# Fitting a minibinder to a bacterial DUF2513 protein

A phenylalanine on one of the target's strands is the landmark of this site. A leucine sits next to it in the strand, and around them lie a loop carrying a histidine and a cysteine, a glycine-rich loop and a short stretch of helix. The target is a bacterial DUF2513 domain-containing protein, possibly just one domain of it, and the binder was a helical miniprotein of 90 residues.

Target sequence: MKRDMDLIRKILFKIEEEFPAGQLLLHCINIEGYDMETVADHCQLMYESGLINDYRPTRGGKGASVLFYSIGNLTNEGYDLLDKIREDTIWNNTKTTITEKGLPLVIDVIKDVSSTIISSMVEGVIKGVKP

Starting binder: NKYDSDEEFEKKLTKRVDKLIEAVANGDKGLSDAMGNLVQEMFKYKKRLKAVRKIIKKGMKKLAKVAGDKSEVKDVQDALEEALDMMENQ

Modelled complex:
């Protein structure tokens, strides 16, 4: 399965928006432009990477596609990443950096690049206009 | 959702059931999407679990009648039972 950076971000937003109060699971999410199996596969990746706290697929026979799935809420790591990439400017710079520098499309790279961009912006604000 | 009449809710859910049955019967690549859309709609109406269960159980009977020799029928029925159980217990 080919990883999609925009889909990861859309899933983070969707979980924040739709996760029901007081519940342990959110069941299937609809993301425009992506089929259910692609979304489910990215949820599995995000669970394995520690961004969500559960992933429970229901599959048919051996090797069959996901019939439906349930996911847990964002972890602290998941919320932290979403907050870093929430702003479109930071997100677009993150994607451009990853693409232009040929960096691998993995969640740790997204975290590191977005953090670096944020640190550079904060440094510029604190110092003001460079002499 | 809060303002859907009983008629509108039942129409929407029945439409999703019928699309799922069609996907199974045709052996179409759209089975996962049809299943996901149905399950999502089921959970949207969690507070109407009794009515949801009735419609889904009726749909399972129709699925067996329409596509009964397809190997996917048992898996789909089992998955729908699991979804109903999760609605009851969550």
């Amino acid at each position: 399965m080919k990883r999609d950076m925009d889909l990861i971000r859309k899933i983070l937003f969707k979980i924040e928006e739709e996760f029901p109060a007081g519940q342990l699971l959110l069941h299937c999410i609809n993301i425009e432009g992506y089929d259910m199996e692609t979304v489910a596969d990215h949820c599995q990746l995000m669970y394995e990477s520690g961004l969500i706290n559960d992933y429970r697929p229901t599959r048919g026979g051996k090797g069959a596609s996901v019939l439906f799935y349930s996911i847990g809420n964002l972890t602290n790591e998941g919320y932290d990443l979403l907050d870093k990439i929430r702003e479109d400017t930071i997100w677009n710079n993150t994607k451009t950096t990853i693409t232009e520098k040929g960096l691998p499309l993995v969640i740790d790279v997204i975290k590191d690049v977005s953090s670096t961009i944020i640190s550079s912006m904060v440094e510029g604000v604190i110092k003001g206009v460079k002499p | 959702n809060k303002y859907d009449s009983d008629e509108e809710f039942e129409k929407k859910l029945t439409k999703r059931v019928d699309k799922l049955i069609e996907a199974v019967a045709n052996g179409d690549k759209g089975l996962s999407d049809a299943m996901g859309n149905l399950v999502q709609e089921m959970f949207k109406y969690k507070k109407r679990l009794k009515a949801v269960r009735k419609i889904i159980k009726k749909g399972m009977k129709k699925l067996a009648k329409v596509a009964g020799d397809k190997s996917e029928v048992k898996d789909v029925q089992d998955a729908l039972e699991e979804a109903l159980d999760m609605m009851e217990n969550q």

Every structure and every effect on binding described here came from a prediction model, so they are plausible estimates and none was measured. Each trial made one mutation in the parent, meaning the best design up to that point, and was compared with that parent. The starting binder faced the target with its helices 2 and 4.

## The face opposite Leu67 and Phe68

Trial 1 changed Val39 to Met in binder helix 2, and the variant came out far behind in the prediction. The valine had rested against the target's Cys28 and Phe68, whereas with methionine the binder could not be placed reliably. Both side chains are hydrophobic, so shape is the likelier cause: a long chain may not fit where a short, branched one did.

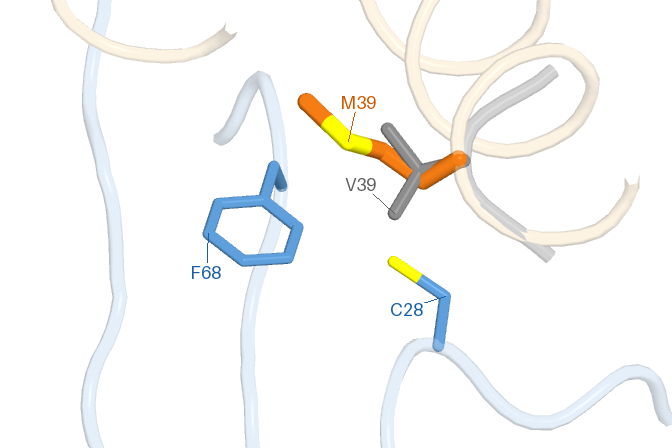
Binder Val39 to Met beside target Cys28 and Phe68, with the old side chain in gray, the new one in orange and target residues in blue. Each close-up shows one of several predicted models, with close polar atoms joined by dashes; the discussion ignores those that don't recur across predictions.

Trial 2, Ala79 to Ile in helix 4, finished far behind the parent in the prediction. The alanine's methyl group had touched the target's Leu67 and Phe68, and the isoleucine variant had no dependable docking position. An alanine in direct contact often marks a close approach between two proteins, and extra bulk probably held them apart.

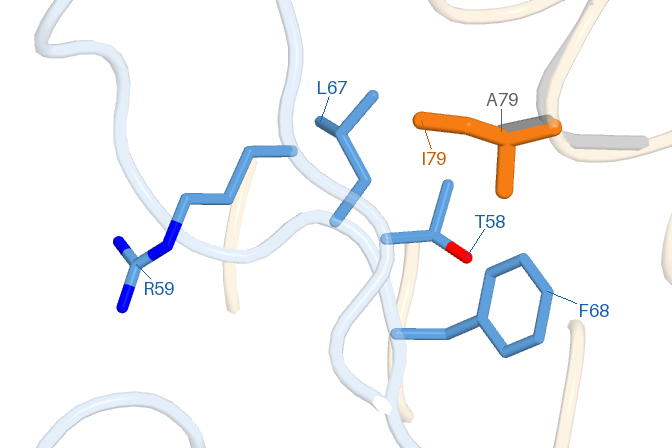
Binder Ala79 to Ile, with the variant laid onto the earlier design's pose, near target Thr58, Arg59, Leu67 and Phe68.

In trial 3, Met35 to Phe in helix 2 came out far behind. The methionine had lain against the target's Leu67, but the variant gave no trustworthy complex. Methionine can bend to follow a neighbouring surface, while a rigid ring may have been unable to adapt.

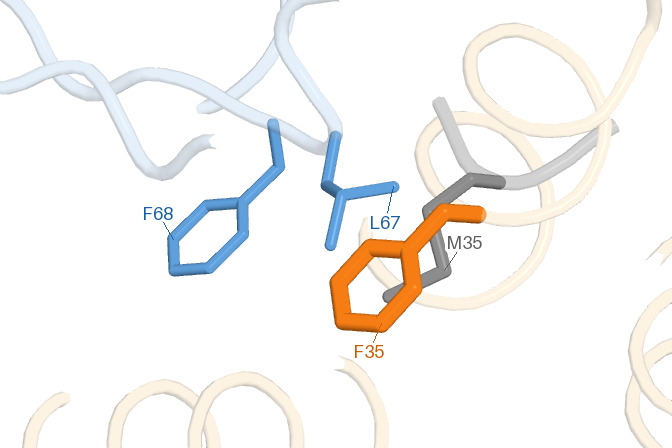
Binder Met35 to Phe beside target Leu67 and Phe68.

Trial 4 changed Gly36 to Leu, and the prediction put it far behind. This helix 2 glycine had only grazed the target's Cys28, Met36 and Leu67, and with leucine the binding arrangement became uncertain. What resembled a gap to fill was perhaps the clearance that let the helix lie close. The starting design remained the parent.

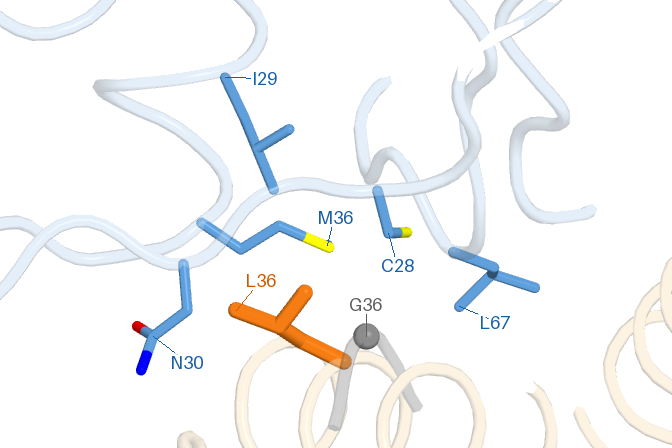
Binder Gly36 to Leu among target Cys28, Ile29, Asn30, Met36 and Leu67.

## Around Thr58, Val66 and the His27 loop

Trial 5, Glu82 to Lys in helix 4, came out ahead in the prediction. The glutamate had hydrogen-bonded to the target's Thr58 and leaned against both Thr58 and Phe68. Lysine kept a hydrogen bond to Thr58, whose hydroxyl can either donate or accept, and also kept the Phe68 contact. These similar contacts do not explain the gain, although the reversal of charge may have contributed. Lys82 was carried forward.

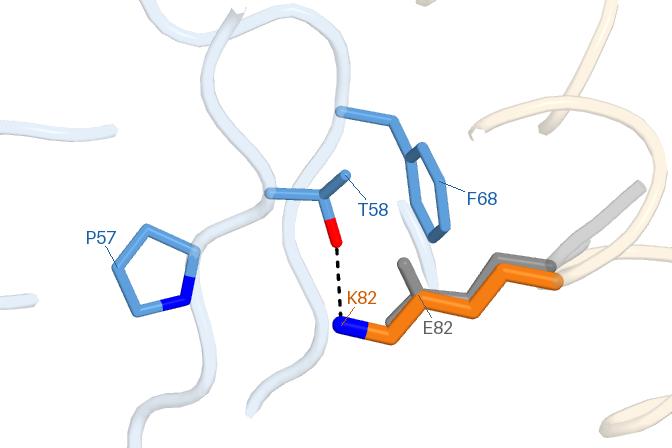
Binder Glu82 to Lys near target Pro57, Thr58 and Phe68.

In trial 6, Ser32 to Asn in helix 2 came out about level with the parent. The serine had hydrogen-bonded to the backbone of the target's Val66. Asparagine did so too and added a bond to the target's Ser65. An exposed hydrogen bond often replaces one to water, which may be why the addition made little difference. Serine stayed.

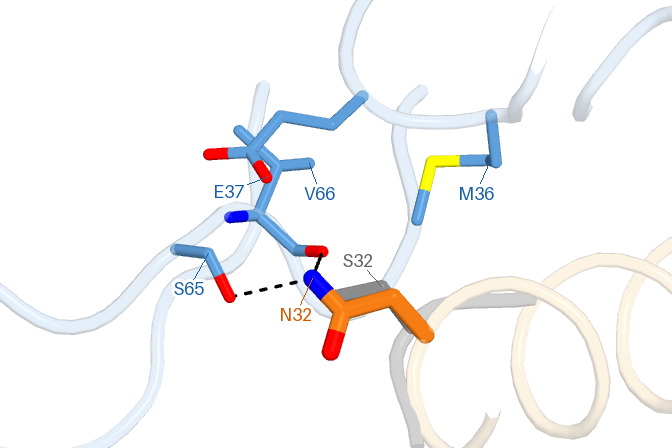
Binder Ser32 to Asn near target Met36, Glu37, Ser65 and Val66.

Trial 7 changed Met86 to Gly in helix 4 and fell behind in the prediction. In the parent, the methionine had covered part of the target's Phe68, whereas glycine only brushed the target's His27. The binder shifted, and its Ala79 lost contact with Phe68. Binder Asp33 also lost its hydrogen bond to the backbone of target Met36 and sat near the like-charged target Asp35. The methionine probably helped seat the helix, and glycine's flexibility may have added to the cost.

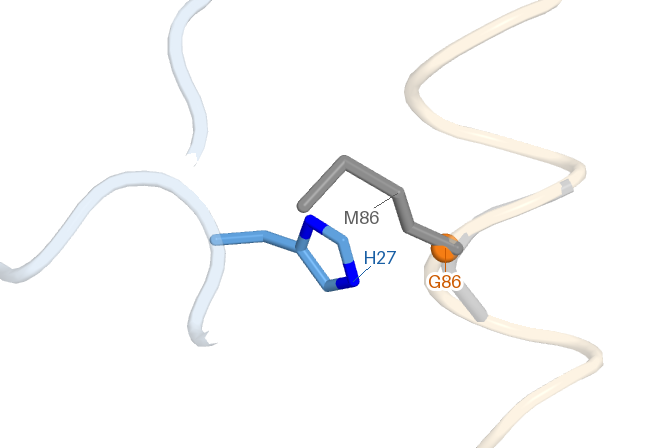
Binder Met86 to Gly near target His27, with the old binder laid onto the new pose.

Trial 8, Gln40 to Asn in helix 2, moved ahead in the prediction. The glutamine had hydrogen-bonded to the backbone of the target's Cys28. Asparagine bonded to the backbone of both His27 and Cys28 and nestled against Cys28. It offers the same amide on a chain one carbon shorter, which apparently suited the distance to this loop and left less flexibility to lose on binding. Asn40 joined Lys82 in the parent.

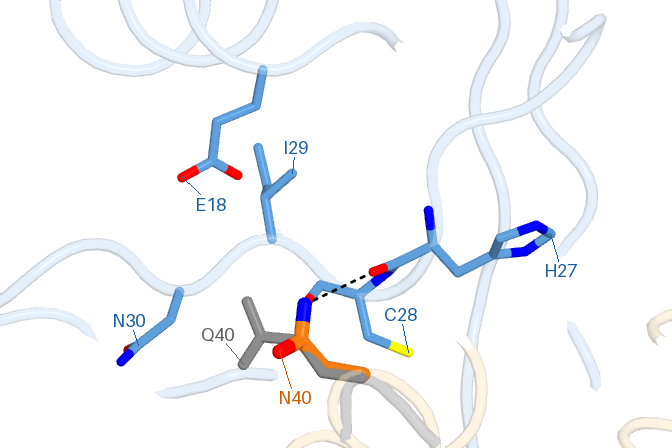
Binder Gln40 to Asn near target Glu18, His27, Cys28, Ile29 and Asn30.

With Lys82 to Tyr, trial 9 came out far behind. In this parent, the lysine had hydrogen-bonded to the target's Thr58 and lain along both Thr58 and Phe68. Tyrosine retained only the Phe68 contact. Glutamate and lysine had each reached the threonine with a polar tip on a flexible chain, and a stiff, bulky ring was probably a poor match for that space. Lysine was kept.

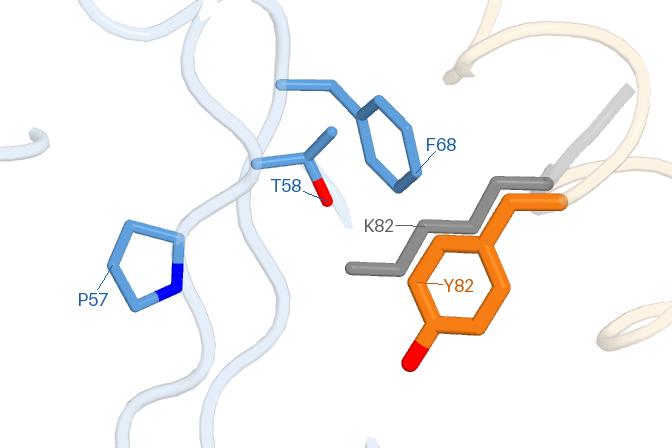
Binder Lys82 to Tyr near target Pro57, Thr58 and Phe68.

## The Met36 patch, the central strand and the periphery

Trial 10 changed Ser32 to Phe, which came out ahead in the prediction. Serine's hydrogen bond to the backbone of target Val66 was given up. In its place, the ring settled against the target's Met36, Glu37 and Ala40 on the helix and its Val66, Leu67 and Tyr69 in and beside the strand. Elsewhere, binder Met35 reached Phe68 and binder Asn40 gained a hydrogen bond to the target's Asn30. Covering this largely nonpolar patch was probably worth more than the lost bond. Phe32 was carried forward with Asn40 and Lys82.

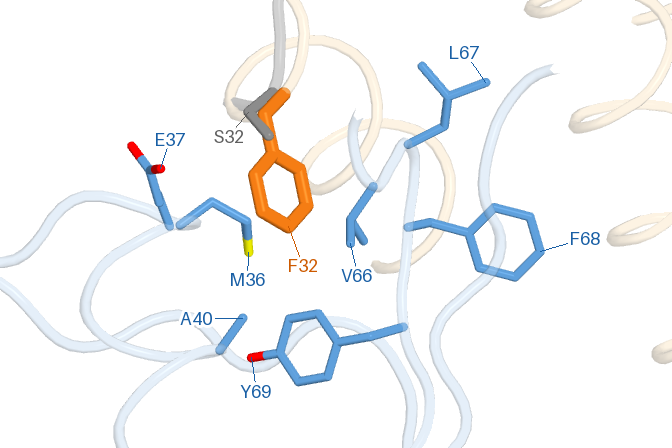
Binder Ser32 to Phe among target Met36, Glu37, Ala40, Val66, Leu67, Phe68 and Tyr69.

Trial 11, Ala79 to Phe, ended far behind in the prediction. The alanine had sat against the target's Leu67 and Phe68. The phenylalanine met His27 and Phe68 instead, with the binder docked in a different way. Together with the isoleucine result, this suggested that the original arrangement had little room at position 79, whether for a branched chain or a ring.

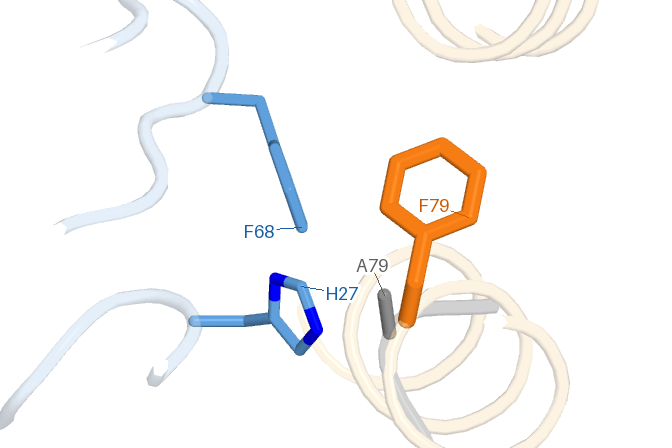
Binder Ala79 to Phe near target His27 and Phe68, with the old binder laid onto the new pose.

In trial 12, Asn37 to Lys in helix 2 came out roughly even and was not kept. Both side chains made only glancing contact with the target's Asn30 and Met36. Binder Lys82 lost its hydrogen bond to Thr58 and its contact with Phe68 in this model, with no evident penalty. That cautions against attributing the effects at position 82 to a single bond.

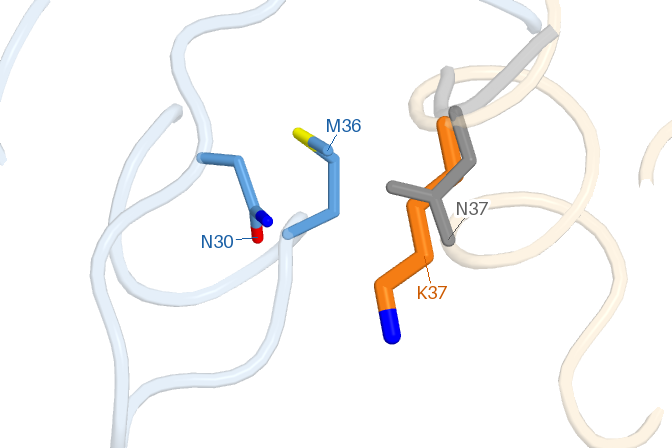
Binder Asn37 to Lys near target Asn30 and Met36.

Trial 13 changed Lys62 to Arg in helix 3, and the prediction was essentially unchanged. Neither residue made lasting contact with the target. The swap preserved a positive charge away from the interface, so there was presumably little for it to alter. The parent kept lysine.

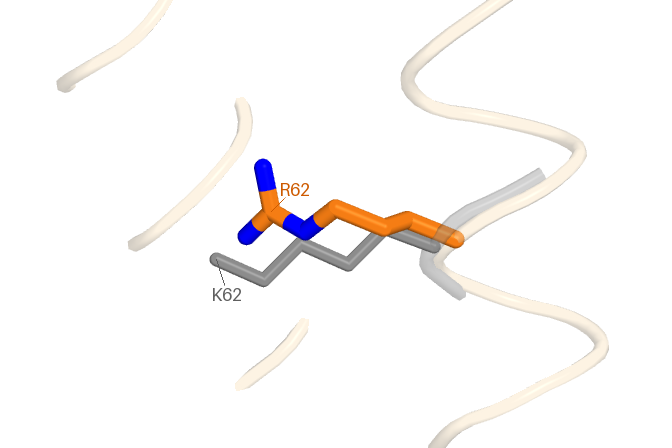
Binder Lys62 to Arg, with no target residue close enough to be drawn.

Ala83 to Trp, in trial 14, came out far behind. This helix 4 alanine had touched the target's Phe68, and with tryptophan no convincing complex emerged. Aromatic rings can pair well when there is space for them, but the largest side chain probably could not fit where a methyl group already reached the target.

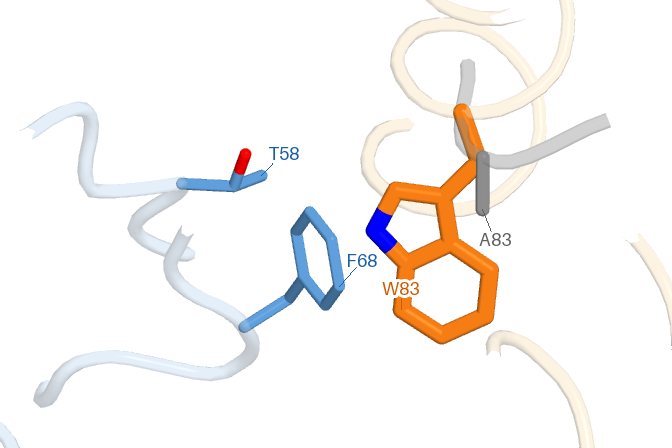
Binder Ala83 to Trp near target Thr58 and Phe68.

Trial 15, Val76 to Met in helix 4, finished about level in the prediction. Valine had skimmed the target's Leu67, and the longer methionine did no more, while binder Met35 lost its contact with Phe68. The position seemed to lie far enough toward the edge to tolerate extra length without using it. Valine stayed.

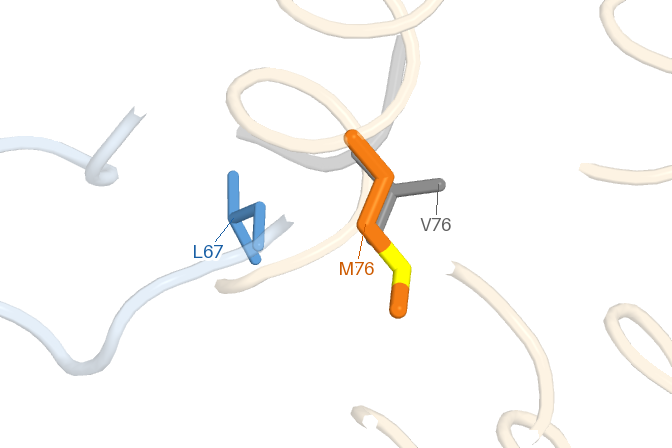
Binder Val76 to Met beside target Leu67.

In trial 16, Phe32 to Asn came out behind the parent. The ring's broad contact across the target's Met36 patch gave way to hydrogen bonds with Glu37, Ser65 and the Val66 backbone, plus some contact along Glu37. Binder Met35 also lost touch with Phe68. Asparagine had earlier matched serine here, and both trailed phenylalanine, which supports the inference that nonpolar coverage mattered more than hydrogen bonds at this position.

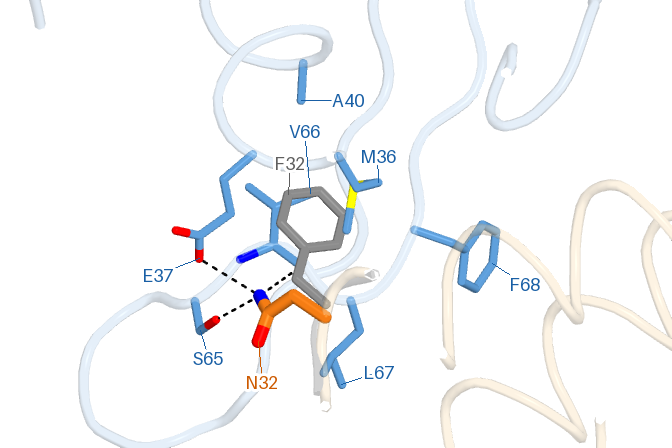
Binder Phe32 to Asn among target Met36, Glu37, Ala40, Ser65, Val66, Leu67 and Phe68.

## The whole interface

The best design was the one from trial 10, combining Ser32 to Phe, Gln40 to Asn and Glu82 to Lys. It came out far ahead of the starting binder in the prediction, and its interface was modelled with confidence.

Final binder: NKYDSDEEFEKKLTKRVDKLIEAVANGDKGLFDAMGNLVNEMFKYKKRLKAVRKIIKKGMKKLAKVAGDKSEVKDVQDALEKALDMMENQ

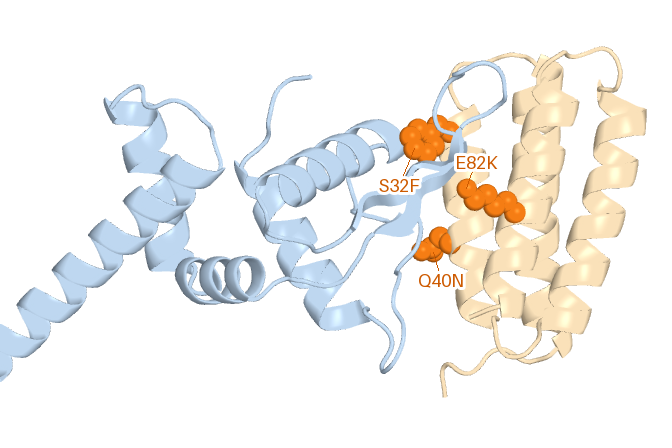
The final complex, with the target in pale blue, the binder in pale orange and the side chains that differ from the start as orange spheres.

## What this target wants from a binder

The predictions favor a close, nonpolar fit around the target's Leu67 and Phe68. On the binder, that meant flexible methionines at 35 and 86, a compact valine at 39, alanines at 79 and 83, and glycine at 36. Beside this core, they favor an aromatic ring at 32 to cover the patch between the target's Met36 and Tyr69, a short amide at 40 to meet the backbone of the His27 loop, and a flexible lysine at 82 alongside Thr58.

Other binder residues completed the modelled interface but were never varied. Leu31 touched the target's Leu67 and Phe43 its His27, while Asp33, Lys46 and Asp75 hydrogen-bonded to the target's Met36 backbone, Gln23 and Gly61 backbone, respectively. Binder positions 37, 62 and 76 were indifferent to the substitutions tried.

The predictions argue against adding bulk at binder positions 35, 36, 39, 79 and 83, putting tyrosine at 82, removing the side chain at 86, or settling for a small polar residue at 32. They favor a large new side chain where nonpolar target surface lies uncovered, and small ones where the helices already sit close.